# Antibody substitutions at the surface of a DUF1653 protein

The binder covered a patch of strands and loops on a DUF1653 domain-containing protein from the Patescibacteria group. The patch combined exposed hydrophobic side chains, a short acidic loop and part of the C-terminal tail. The binder was an antibody Fv.

Target sequence: MKSLEIGAVYRHYKGTKVKVLFEAIQSETKEHLVIYMHLEDGIIWARPKHMFLENIILDGKEIERFEKIEQEILIKPR

Starting design: VH: QVQLVQSGAEVKKPGSSVKVSCKASGYTFNNRMISWVRQAPGQGLEWIGGIHPLVEFANYNAKFQGRVTITVDKSTTTAYMELSSLRSEDTAVYFCARIGNIKEGSGMDVWGQGTTVTVSS VL: DIQMTQSPSSLSASVGDRVTITCKASQSINDKLAWYQQKPGKAPKFLIYAASNRASGVPDRFSGSGSGTDFTLTISSLQPEDFATYFCQQSFDLPKTFGQGTKLEIK

The two are predicted to dock like this:
Amino acid sequence: MKSLEIGAVYRHYKGTKVKVLFEAIQSETKEHLVIYMHLEDGIIWARPKHMFLENIILDGKEIERFEKIEQEILIKPR
Amino acid sequence: QVQLVQSGAEVKKPGSSVKVSCKASGYTFNNRMISWVRQAPGQGLEWIGGIHPLVEFANYNAKFQGRVTITVDKSTTTAYMELSSLRSEDTAVYFCARIGNIKEGSGMDVWGQGTTVTVSS
Amino acid sequence: DIQMTQSPSSLSASVGDRVTITCKASQSINDKLAWYQQKPGKAPKFLIYAASNRASGVPDRFSGSGSGTDFTLTISSLQPEDFATYFCQQSFDLPKTFGQGTKLEIK
């Protein structure tokens, strides 16, 4: 079973990159959500955790919907 | 009403550093990404990087990796871009720009007035 | 990196002319394209977002079209204040990249 890594950068199978910020609970459905930020515009999105971590079928192959990738060096404030 | 106001022009020697400020007003600073873009004399536009003020997560164009640091001060609603190890080819006008929300697309919807940085020996 | 190539690099036109500027991406960027207008000594001005939507306050004579790799900006009836340099920009992937610009001059 795949685990979510808070703070990690993932690539969506269509090529966009996101940073996982934290998990949340949808107050009405009690569904577990992943809260993540698109790197190109900074917009913050939510998606069911099971959907974030699932594999999908693309061109007959099973691939990750979001693949964890190694983050390039980030320059942080002093 | 929405404004990005940048610090004044700078004249620098090769090998030094410059830090440009970008004061935001008229909107919720924490909610919008700020990008930095430069334009050398007579040239096109080049994206340097950007930062999300709330998360304080910065992305950089690999061309500038290692020489640029982008930061924010949320208490003064100000973004900063520091470029080190300056060379003559870093002579340019440096702009900050706000990234649009999902309704306005992900373009750069509000721009600062620009800061001229001149690097000469 | 996604390269953005504009055509033409410059053109001359008269007030009242219909002007078309093109922008081509080196790979599909869906509709993640913006257009900017820049006058000498000024910051770029946000003109078109998501390939075809006018930004706030942009006159109806400006229109954008296209998706995938091929995009156009059209000015239906050129006005004196439209003489400027125009840039396209993709926001599909990082680094964000701009076309080299199209300078529109008075004939």

All structures and effects on binding described here came from predictions, and none was measured experimentally. Binder residues carry H: for the heavy chain or L: for the light chain, numbered sequentially along each, while target residues have no prefix. Each mutant was built on and compared with the working design, meaning the best one up to that point.

## The acidic loop and the adjoining hydrophobic patch

The predicted effect of H:A58M/H:I99Y was neutral, and the starting design was retained. In CDR-H3, H:I99 had rested against D41, and the tyrosine reached E40 as well. In CDR-H2, H:A58 had no stable contact, and methionine only grazed L74, I75 and K76. Hydrogen bonds from H:N59 to the L39 backbone and from H:S106 to D41 disappeared, possibly cancelling any benefit of the extra packing.

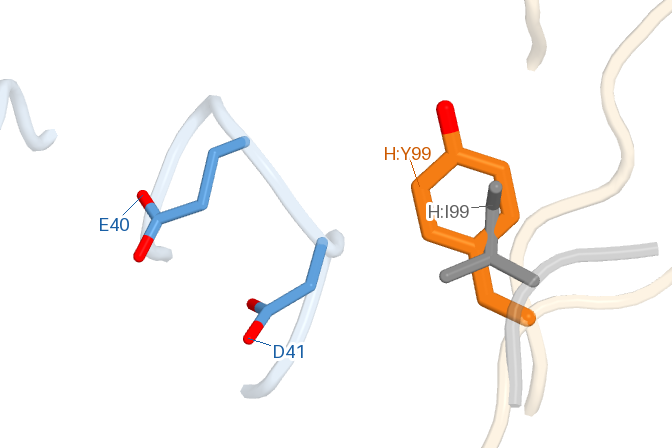
H:I99Y is shown near E40 and D41, with the old side chain in gray, the new one in orange and target residues in blue. Each close-up shows one of several predicted models, with close polar atoms joined by dashes; the text follows the consensus of the predictions, so the two can differ.

H:M33H, in CDR-H1, made no appreciable difference to predicted binding and was not kept. Methionine had lain against D41, whereas histidine met both D41 and G42 in a shifted binding pose. Either side chain seemed acceptable beside this loop.

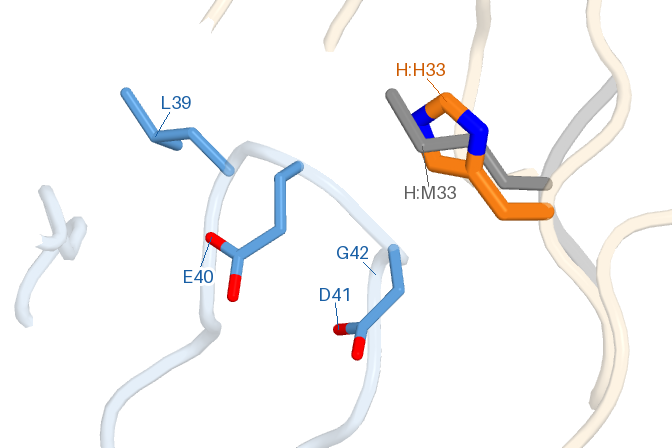
H:M33H is shown beside the target stretch from L39 to G42.

For H:F57L/L:L94R, the predicted effect was strongly negative. H:F57 had covered K19, M37, L39 and L74, while L:L94 in CDR-L3 had sat against L39 and E40. The mutant could not be placed reliably on the target, leaving no new contacts to interpret. A charged group near L39 or reduced hydrophobic coverage could have been responsible.

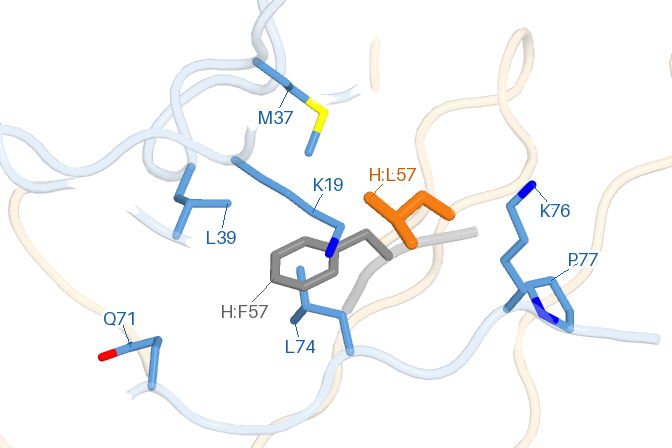
H:F57L is shown with nearby target residues, including K19, M37, L39 and L74.

H:F57I/H:N59V had a positive predicted effect and became the working design. Isoleucine kept the contacts with K19, M37 and L74 but gave up L39. Valine packed against L39 and L74, replacing the asparagine's hydrogen bond to the L39 backbone. The branched aliphatic pair may have fitted this hydrophobic patch well enough to outweigh losses elsewhere, namely H:V55 packing against L21 and the H:S106 hydrogen bond to D41. Neither substitution was tested alone.

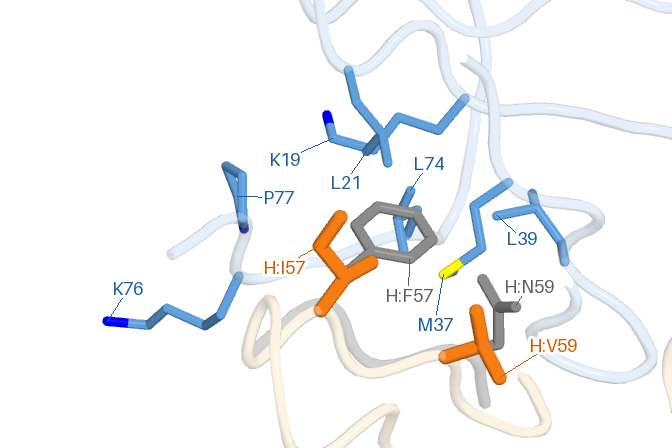
H:F57I/H:N59V is shown among target residues including K19, M37, L39 and L74.

## The exposed strands

Reversing a CDR-L3 charge with L:D93K gave a negative predicted effect. The aspartate had formed a salt bridge with K17, whereas lysine found no lasting partner. The pose moved, and H:Q65 lost its contact with I75. Exchanging attraction to K17 for likely repulsion was a plausible cause, and the aspartate stayed.

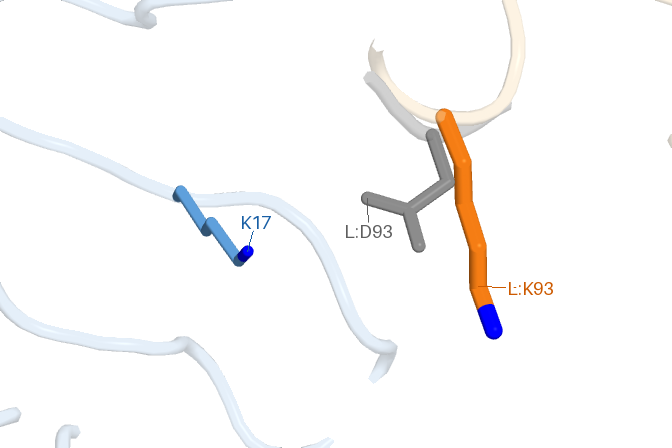
L:D93K is shown with the target's K17.

The predicted effect of H:V55Y/H:I102Y was also negative. H:V55 had only brushed L21 and M37, and its replacement lay against L21 and I44. H:I102 had contacted both I43 and W45, but tyrosine there retained only W45. Added packing in CDR-H2 was thus not enough to favor the pair, although the cost could not be assigned to either ring.

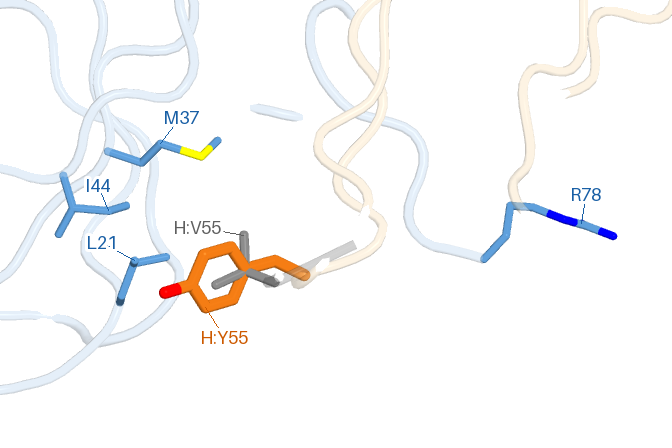
H:V55Y is shown with L21, M37, I44 and R78.

## CDR-H3 and CDR-L3 around the acidic loop

With H:S106G the predicted effect was positive, and the glycine was carried forward. Serine, which had already lost its hydrogen bond to D41, only skimmed E40 and D41, as did glycine. Elsewhere, framework residue H:Y60 gained a backbone-to-backbone hydrogen bond with L74, while H:Q65 lost I75 and H:I102 lost I43. The local contacts did not explain the gain, but removing the side chain may have let the binder settle differently.

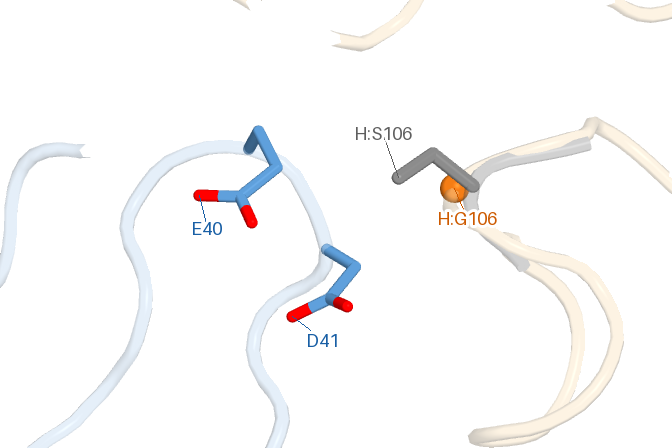
H:S106G is shown next to E40 and D41.

H:I102L/L:L94W produced a negative predicted effect and was set aside. H:L102 lay against W45 just as isoleucine had. L:L94 had contacted L39, E40 and L74; tryptophan kept L39 and E40, lost L74 and extended to K17 and I73. The large ring may have fitted poorly despite its wider reach, though the heavy-chain change could also have contributed.

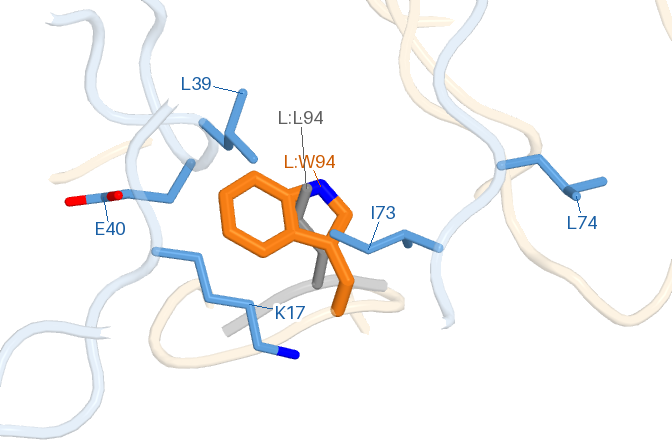
L:L94W is shown with K17, L39, E40, I73 and L74.

For H:G100P, the effect on predicted binding was negative. Glycine had made glancing contact with I43, and proline had no persistent contact at all. So little packing was lost that a backbone explanation seemed more likely, since proline restricts the conformations a loop can adopt.

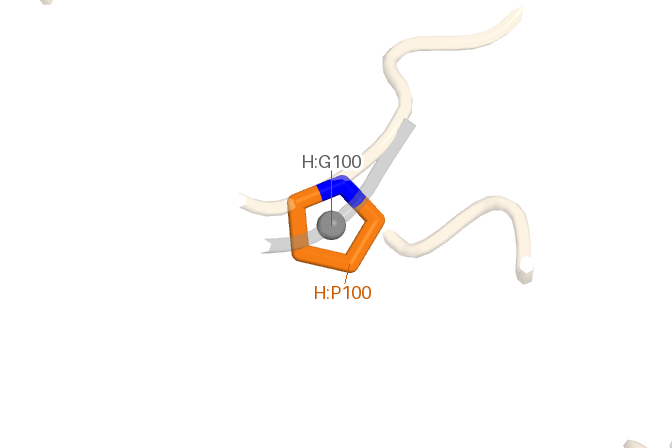
H:G100P is shown with no target residue close enough to be drawn.

H:A58L/L:L94H was neutral in its predicted effect, so the working design stood. H:L58 rested against K76, where alanine had only skirted the tail. L:H94 retained packing with L39 and hydrogen-bonded to its backbone, but no longer packed against E40 or L74. L:K32 also gained a salt bridge with E40. These gains and losses may have roughly balanced.

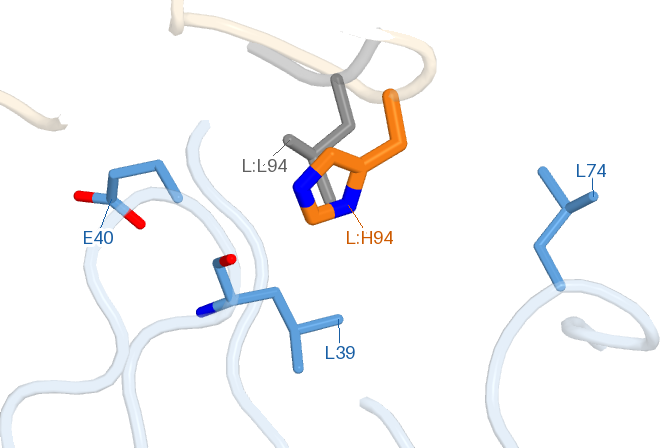
L:L94H is shown beside L39, E40 and L74.

## CDR-H2, the target's tail and the neighboring loops

A negative predicted effect followed from H:E56T/L:K96R. Threonine remained against R78 but could not keep the glutamate's salt bridge. L:R96 preserved the lysine's hydrogen bond to the E40 backbone, and H:I102 regained I43. The missing charge pair was the most visible explanation, although the arginine's contribution was not separated from it.

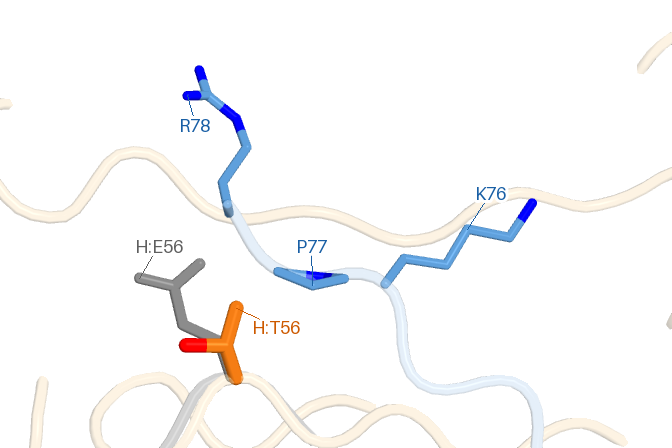
H:E56T is shown with K76, P77 and R78.

When H:V59M/H:G100F was modelled, the effect was negative. Methionine contacted L39 as valine had, while phenylalanine lost the glycine's light touch on I43 and found no steady partner. H:I102 also came away from W45. As with proline, replacing H:G100 may have disturbed CDR-H3, but a cost from the methionine could not be excluded.

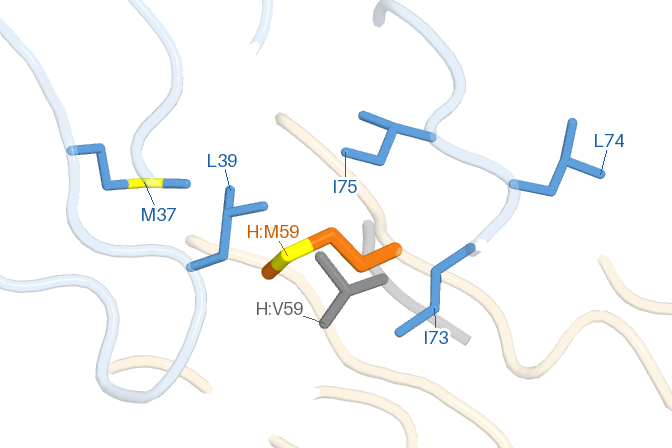
H:V59M is shown with M37, L39, I73, L74 and I75.

H:V59N/L:F92N had a strongly negative predicted effect. H:N59 kept the contact with L39 and restored the hydrogen bond to its backbone. L:F92 had lightly touched K14, G15 and T16, whereas its replacement only brushed E40. H:M33 lost G42, and the backbone bond between H:Y60 and L74 disappeared. Making both hydrophobic positions polar may have unsettled the interface by more than the restored bond could repay.

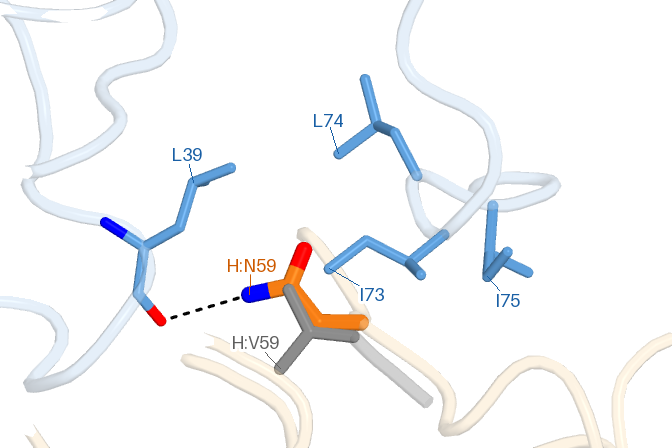
H:V59N is shown near L39, I73, L74 and I75.

## The region from L39 to I43

The predicted effect of H:E56T/H:G106H was negative by a wide margin. Threonine again kept contact with R78 without the salt bridge. Histidine pressed against D41 and hydrogen-bonded to it, where glycine had hardly met the loop. Together with the earlier preference for glycine over serine, this suggested that bulk here carried a cost, although H:E56T may have shared the blame.

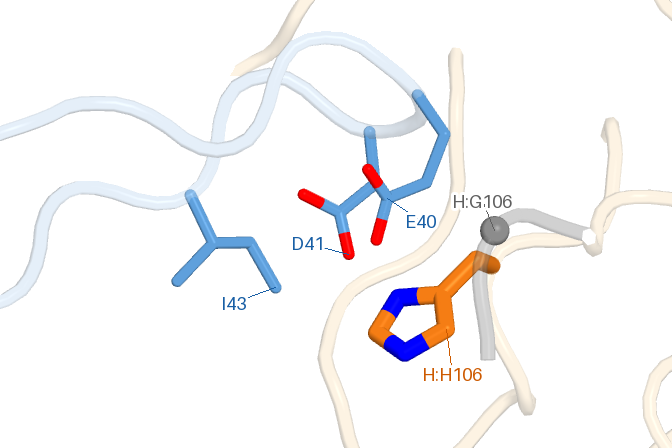
H:G106H is shown with E40, D41 and I43.

On its own, L:L94Y gave a negative predicted effect, and leucine was retained. Tyrosine still lay against L39 and E40 and added a hydrogen bond to the L39 backbone, but it lost L74. Histidine had also lost L74 in a neutral mutant, so the larger ring's fit may have mattered more than that contact alone.

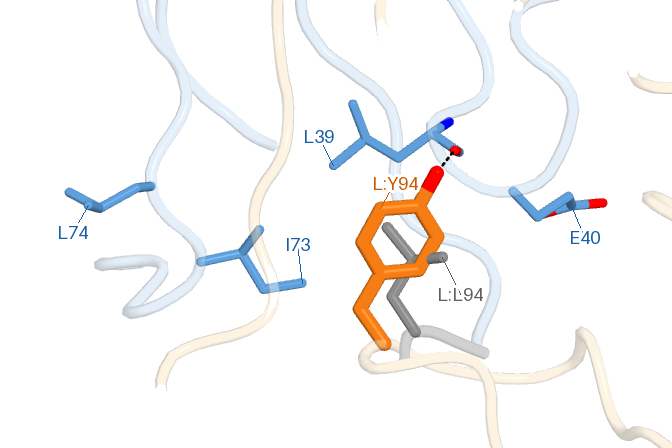
L:L94Y is shown among L39, E40, I73 and L74.

For H:N101G/L:S91Q the predicted effect was positive, and both substitutions entered the working design. Before and after, the heavy-chain position only grazed I43 and the light-chain position only grazed E40. The gains appeared nearby: H:I102 packed against I43 again, and L:K96 formed a salt bridge with E40. One or both substitutions probably acted indirectly by positioning these neighbors.

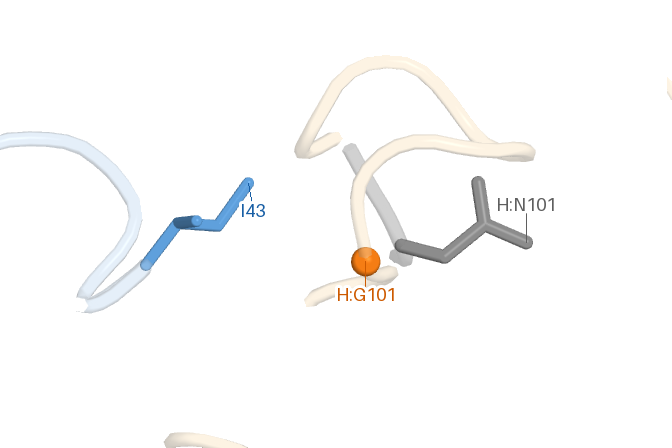
H:N101G is shown beside I43.

## The interface as a whole

The best design carried H:F57I/H:N59V/H:N101G/H:S106G/L:S91Q. Relative to the start, the predicted effect was strongly positive, and the modelled interface was of moderate confidence.

Final design: VH: QVQLVQSGAEVKKPGSSVKVSCKASGYTFNNRMISWVRQAPGQGLEWIGGIHPLVEIAVYNAKFQGRVTITVDKSTTTAYMELSSLRSEDTAVYFCARIGGIKEGGGMDVWGQGTTVTVSS VL: DIQMTQSPSSLSASVGDRVTITCKASQSINDKLAWYQQKPGKAPKFLIYAASNRASGVPDRFSGSGSGTDFTLTISSLQPEDFATYFCQQQFDLPKTFGQGTKLEIK

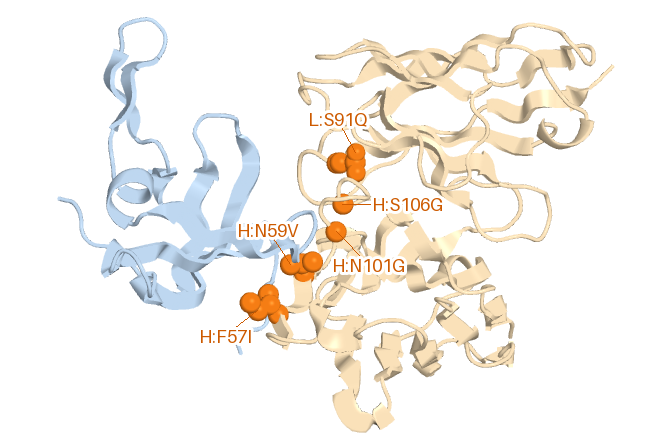
The final complex is shown with the target in pale blue, the binder in pale orange and side chains that differ from the start as orange spheres.

The predictions favored aliphatic side chains of modest size over the target's hydrophobic surface. In the final model, H:I57 covered K19, M37 and I75, H:I102 met I43 and W45, and L:L94 lay against L39, E40 and I73. H:V59 was favored in combination with H:I57. Around the acidic loop, H:M33 and H:I99 rested against D41, and H:H52 packed against M37 and G42 while hydrogen-bonding to the G42 backbone. L:F92 covered G15, and the backbones of H:A58 and H:Y60 bonded to the tail at K76 and L74.

They also favored complementary charges, with L:D93 opposite K17 and L:K96 opposite E40. H:E56 appeared worth keeping near R78, although the final model showed only packing there. In CDR-H3, the preferred residues were H:G100, H:G106 and, alongside L:Q91, H:G101, which suggested a need for room or backbone freedom.

The clearest substitutions to avoid, each tested alone, were L:D93K, L:L94Y and H:G100P. Paired mutants also cast doubt on arginine or tryptophan in place of L:L94, on bulky replacements for H:G100 or H:G106, and on making H:V59 and L:F92 polar together. Overall, the predictions favored preserving loop fit, hydrophobic packing and charge pairs over adding a larger side chain or another hydrogen bond.